A nanobody against an actinomycete ABATE domain

How does a small protein grip a surface that offers so little polar chemistry? The site on this target, an ABATE domain-containing protein from Actinomycetes, consists of helices and loops dominated by hydrocarbon side chains, with few charges to steer a partner. Nothing here is measured in a laboratory: every structure and outcome comes from computation.

The target sequence is: MDDGAAMPAAARLIRDFVNTVEPQIDHETLTSADHLRDWFVERQLMPAGTQLGPADLDLAVTVREGLRAVLLGHAG

The starting nanobody is: QVQLVESGGGLVRTGGSLRLSCAASGSISRIFIAKWYRQAPGLQREWIATILLGGLKFYASSVEGRFTGSRENEETVYLYLNNLEPEDTAVYYCEVTDLDSDDTYWGQGTQVTVSS

Here is the predicted structure of the unmutated complex.
């Protein structure tokens, strides 16, 4: 029987958020405030119909890249 | 078990301000996600804000521009309520998700009453 010690859901959320951009294949998931909203709605972090604006997207991208730098260590 | 303590509610006049706090104790060591909800009598509970680790903050359109969430530290978040209207009268709840355990906890709620 495998250990089955799954990564905590909060940690998976951070990893998935960081991975919304995949530079190797030129893929960006967060291309608009609506796409950002949908990403969080799908994960039940806000209700459908929430309106986000460009400032929300800018903040989200900024936080994502900060988390990426910390979590991935960039040294490797 | 974890005890979440909402505080800061009370009676305030239209146009007034309050600061609600949500403080965790016990098993919660680091708040990852904090959500604020409110429920007026006879209505469904309404989401009003999500505050994430890393500085992300999102608000319902009904409160955007008037309410501001902030994170004091790993165990405490605030919700600043400004320019309050009678329609903001409700019991306000926080829901927190612990970073380490993924467990989600709810507080008991704090009453906000806005008079004209």
């Amino acid at each position: 029987m495998d250990d089955g010690a799954a990564m905590p859901a909060a940690a998976r959320l951070i990893r998935d958020f960081v991975n919304t951009v995949e530079p190797q294949i030129d893929h960006e998931t967060l291309t608009s405030a609506d796409h950002l909203r949908d990403w969080f709605v799908e994960r039940q972090l806000m209700p459908a119909g929430t309106q986000l604006g460009p400032a929300d997207l800018d903040l989200a991208v900024t936080v994502r890249e900060g988390l990426r730098a910390v979590l991935l260590g960039h040294a490797g | 078990q974890v005890q979440l303590v909402e505080s800061g509610g009370g009676l305030v006049r239209t146009g007034g301000s309050l600061r609600l706090s949500c403080a965790a104790s016990g098993s919660i060591s680091r708040i990852f996600i904090a959500k604020w909800y409110r429920q007026a009598p006879g209505l469904q509970r309404e989401w009003i804000a999500t505050i994430l680790l890393g500085g992300l903050k999102f608000y319902a359109s009904s409160v955007e521009g008037r309410f501001t969430g902030s994170r004091e530290n790993e165990e405490t978040v605030y919700l600043y309520l400004n320019n309050l209207e009678p329609e903001d009268t409700a019991v306000y709840y926080c829901e927190v998700t612990d970073l380490d355990s993924d467990d989600t906890y709810w507080g008991q709620g704090t009453q906000v009453t806005v008079s004209s």

Numbering runs sequentially along each chain, not by an antibody scheme. Each round alters the reference, meaning the best design so far, and is compared with it.

Can the G55D, F58D variant out-bind the reference? No, it is predicted to fall far short, with no reliable binding geometry. In the binder's CDR2, Gly55 only grazes target Leu59 and Val63, while Phe58 rests against target Phe40, Met46 and Leu52. Aspartate is costly to bury, so either substitution could be responsible.

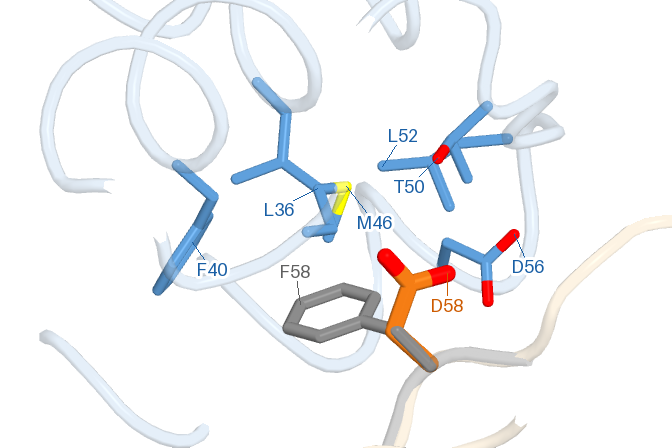
F58D is laid onto the earlier pose near target Phe40, Met46 and Leu52, with the old side chain gray, the new one orange and target residues blue. Dashes in these pictures mark polar contacts in a single prediction; the text follows the consensus of the predictions, so the two can differ.

Is G54L with L99Y positive, negative or null for affinity? Positive, the prediction says. In CDR2, Gly54 merely brushes target Val63, whereas leucine reaches target Ile14 and Leu67. In CDR3, Tyr99 firms up leucine's faint contact with target Pro8 and Ala10, although binder Asp102 loses its Pro8 contact and its hydrogen bond to the Ala9 backbone. Added nonpolar burial plausibly explains the gain, and both substitutions enter the reference.

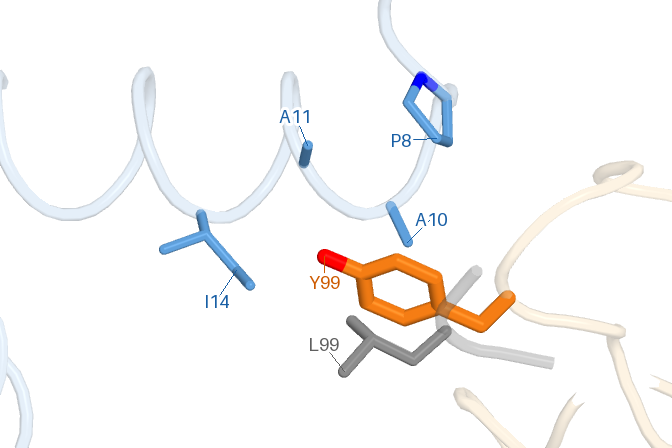
L99Y is shown with target Pro8, Ala10, Ala11 and Ile14.

Would a variant with F32Y, L52D and L54G bind better or worse? Far worse, by prediction, and its placement is uncertain. Phe32 in CDR1 normally covers target Ala10, Leu13 and Ile14, and binder Leu52 in CDR2 meets target Phe40 and Leu45. The starting design tolerates Gly54, so suspicion falls more on the added hydroxyl and charge.

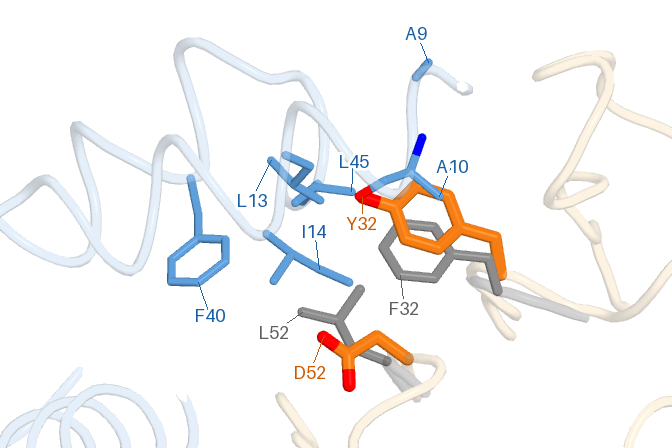
F32Y and L52D are laid onto the earlier pose near target Leu13, Ile14, Phe40 and Leu45.

Do F32L, L54D and L56F leave affinity intact? No, predicted affinity drops sharply, and the complex is poorly defined. Binder Leu56 in CDR2 ordinarily nestles among target Phe17, Leu59, Ala60 and Val63. A ring may crowd that space, but the binder also shrinks Phe32 and places a charge where Leu54 met target Ile14 and Leu67.

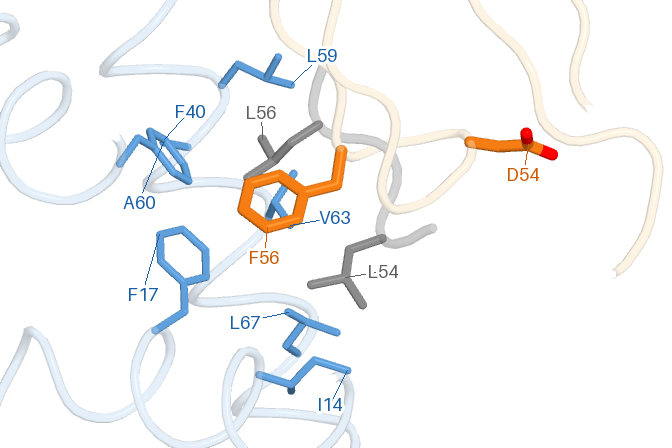
L56F and L54D are shown with target Ile14, Phe17, Leu59, Val63 and Leu67.

Can F58T with D102N beat the reference? No, it is expected to bind far more weakly, with no dependable fit. Threonine probably cannot span target Phe40, Met46 and Leu52 as the ring does, though the change at binder Asp102, beside target Ala9, may contribute.

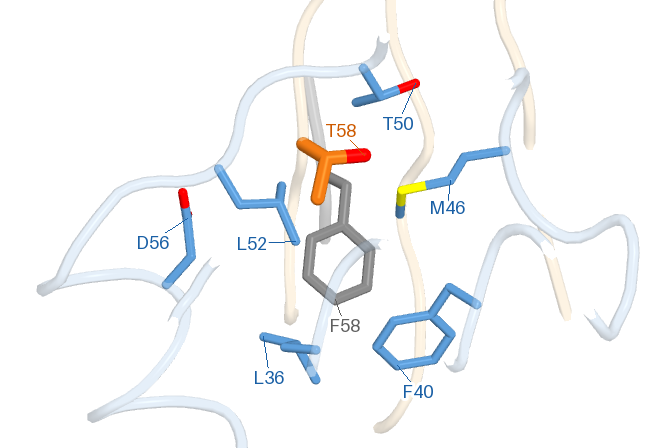
F58T is shown with target Phe40, Met46 and Leu52.

How does F32G with L56I rate for affinity? Strongly negative, most likely, as the modelled complex becomes unreliable. Glycine removes the ring covering target Ala10, Leu13 and Ile14. Isoleucine stays greasy but branches nearer the backbone than leucine, which may fit poorly beside target Phe17.

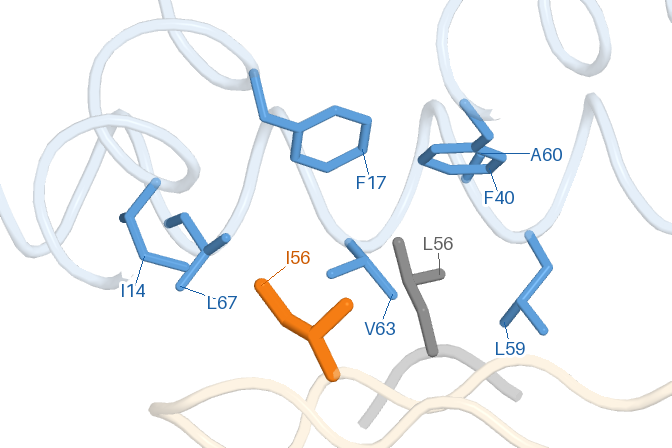
L56I is shown with target Phe17, Leu59, Ala60 and Val63.

Is the K35R, L56D, D100N variant a better or worse one to order? Much worse, judging by predicted binding, with no settled arrangement. Lys35 in CDR1 hydrogen-bonds to the target's Gln44 backbone, and Asp100 in CDR3 only skims target Pro8. The likeliest culprit is the charge introduced into Leu56's oily pocket on the target.

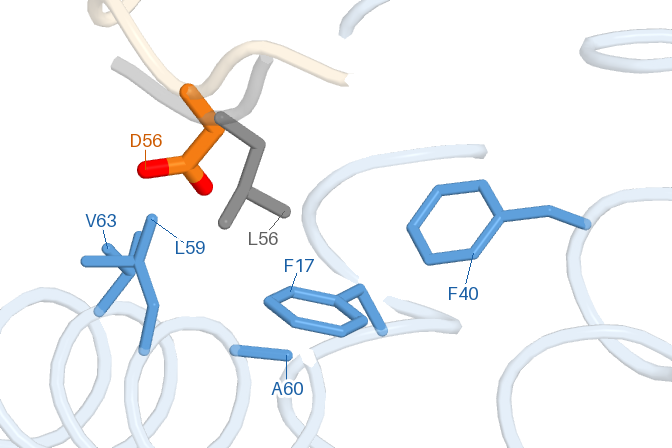
L56D is laid onto the earlier pose near target Phe17, Leu59 and Val63.

Does L53F leave affinity unchanged? No, predicted affinity rises. Leu53 in CDR2 has no consistent contact, but phenylalanine reaches target Ile14, Phe17, Val63 and Leu67, apparently filling unused nonpolar space. Its binder neighbours adjust: Leu54 trades target Ile14 for Val63, Leu56 gives up Val63, and Phe58 gains target Leu36 and Asp56. This variant becomes the reference.

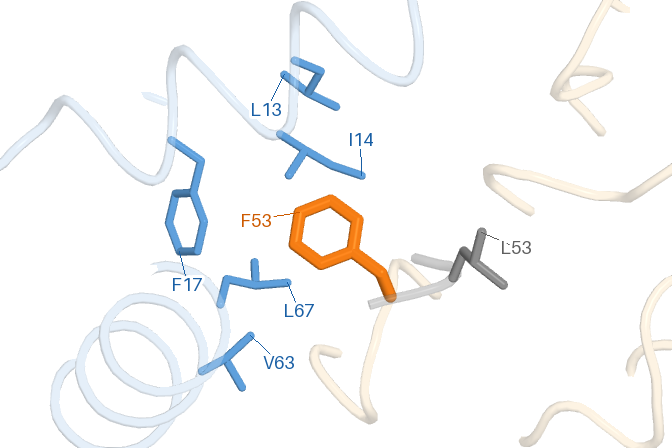
L53F is shown with target Ile14, Phe17, Val63 and Leu67.

Can K35T, L56T and Y99E together out-bind the reference? No, they are predicted to trail far behind, without a credible complex. Threonine is probably too short for Lys35's hydrogen bond, and polar groups replace the binder's Leu56 against target Phe17 and its Tyr99 against target Ala10. The effects cannot be separated.

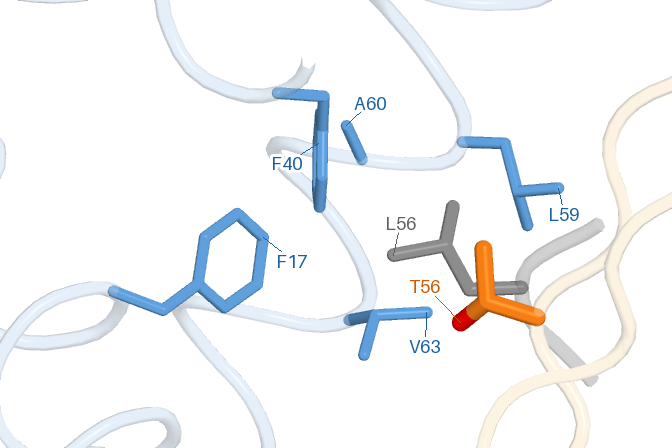
L56T is laid onto the earlier pose near target Phe17, Leu59 and Ala60.

Is K35R with L56V positive, negative or null? Heavily negative for computed affinity, and the docking is uncertain. Both look conservative, but valine may not reach target Phe17, Leu59 and Ala60 as leucine does, and arginine may be too bulky beside target Gln44 and Leu45.

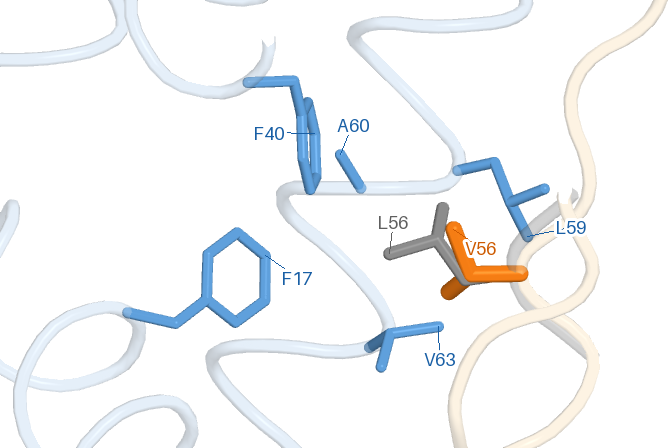
L56V is shown with target Phe17, Leu59 and Ala60.

Would K35L bind better or worse? Neither, its predicted binding is about the same. Leucine keeps the contact with target Leu45 but cannot hydrogen-bond to the Gln44 backbone. That bond therefore looks dispensable, which points toward position 56 in earlier rounds changing both, without clearing arginine or threonine. The reference keeps Lys35.

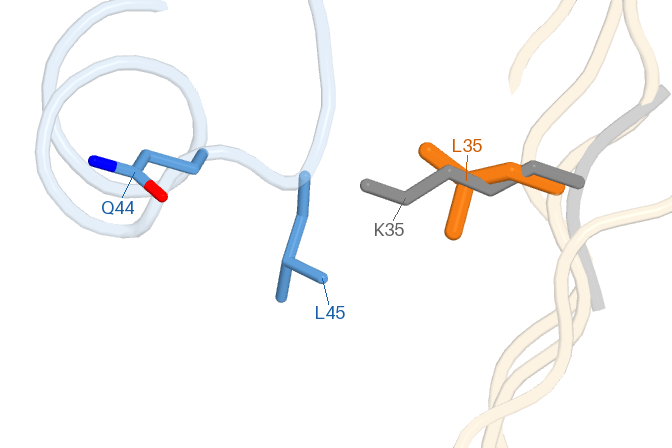
K35L is shown with target Gln44 and Leu45.

Does affinity survive I33R with L54N? No, it falls steeply in the prediction, leaving no clear binding mode. Ile33 in CDR1 leans on target Leu45, and binder Leu54 on target Val63 and Leu67. Both substitutions presumably bring water-loving groups against hydrocarbon.

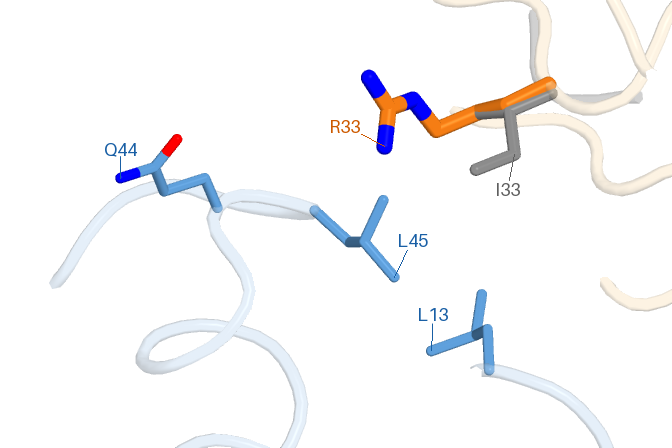
I33R is laid onto the earlier pose near target Leu13, Gln44 and Leu45.

Can L52F with L56H outdo the reference? No, it is predicted to be far weaker and cannot be placed reliably. Binder Leu52 touches target Phe40, and binder Leu56 touches target Phe17, Leu59 and Ala60. Rigid rings may suit neither space, and histidine adds polarity.

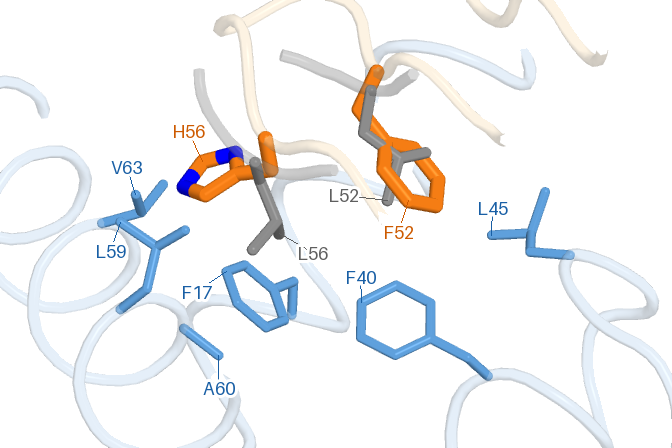
L56H and L52F are laid onto the earlier pose near target Phe17, Phe40 and Leu59.

How do S29T, D98F and D103E rate for affinity? Positive, most likely. Yet binder positions 29 in CDR1 and 98 and 103 in CDR3 make no lasting target contact before or after, so contacts do not explain the gain. All three enter the reference.

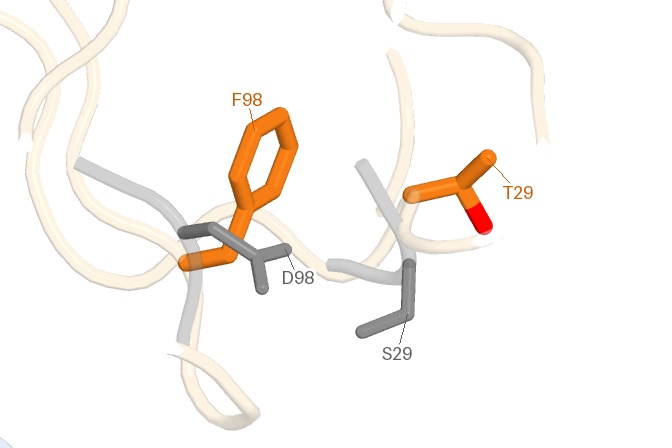
S29T and D98F are shown, with no target residue close enough to draw.

Is T97D a better or worse choice? Neither, predicted binding stays about level. Neither threonine nor aspartate engages the target from this CDR3 position, which may be why a charge is tolerated. The reference keeps Thr97.

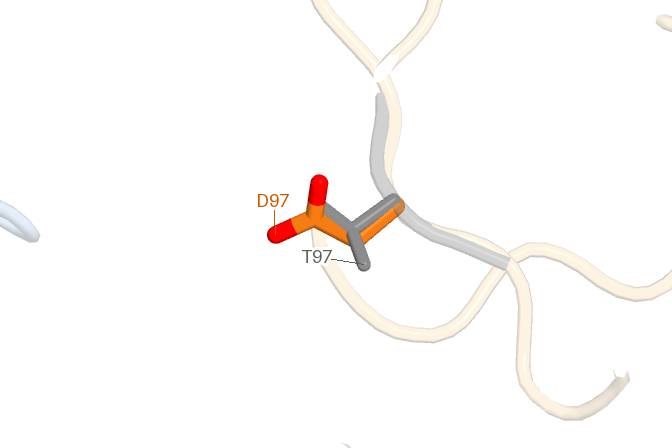
T97D is shown, with no target residue close enough to draw.

Do F32K, I33N and L56A preserve affinity? No, the predicted loss is large, and no trustworthy complex forms. Lysine and asparagine replace nonpolar partners of target Leu13 and Leu45, while alanine probably leaves a gap beside target Phe17.

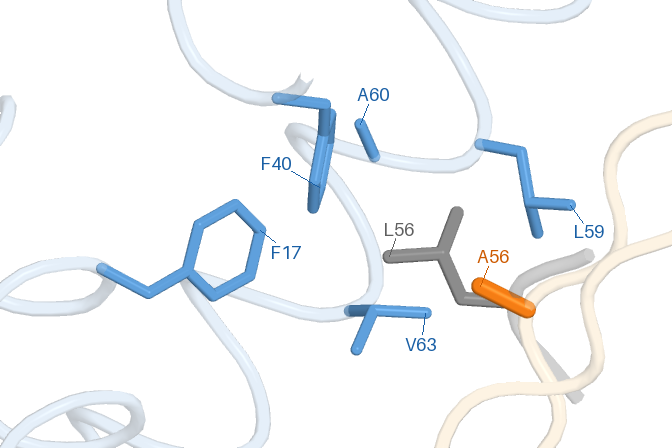
L56A is laid onto the earlier pose near target Phe17, Leu59 and Ala60.

The best design overall carries S29T, L53F, G54L, D98F, L99Y and D103E. It is predicted to bind far better than the starting nanobody, with moderate confidence in its interface.

Its sequence is: QVQLVESGGGLVRTGGSLRLSCAASGSITRIFIAKWYRQAPGLQREWIATILFLGLKFYASSVEGRFTGSRENEETVYLYLNNLEPEDTAVYYCEVTFYDSDETYWGQGTQVTVSS

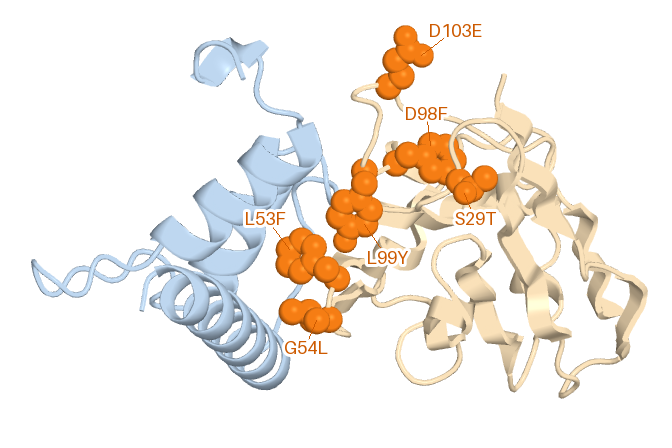
The final complex shows the target in pale blue, the binder in pale orange and the changed side chains as orange spheres.

What does this target want from a binder? The predictions favor a broad, closely fitted nonpolar face centred on CDR2. That means an aromatic ring at binder position 53 against target Phe17, Val63 and Leu67, leucines at 52, 54 and 56, and Phe58 against target Phe40 and Met46. The binder's Phe32, Ile33 and Tyr99 extend this face, as does framework Trp47 over target Met46, Pro47 and Thr50. Binder Thr50 and Asp102 hydrogen-bond to the target backbone at Leu45 and Ala9, while position 35 accepts lysine or leucine.

The predictions disfavor charged, polar or much smaller side chains within that face. Every variant replacing binder Phe32, Leu56 or Phe58 fares far worse, even with another hydrophobic residue at 32 or 56. Each also carries other substitutions, so keeping these residues is a well-supported precaution, though their individual importance remains unproven.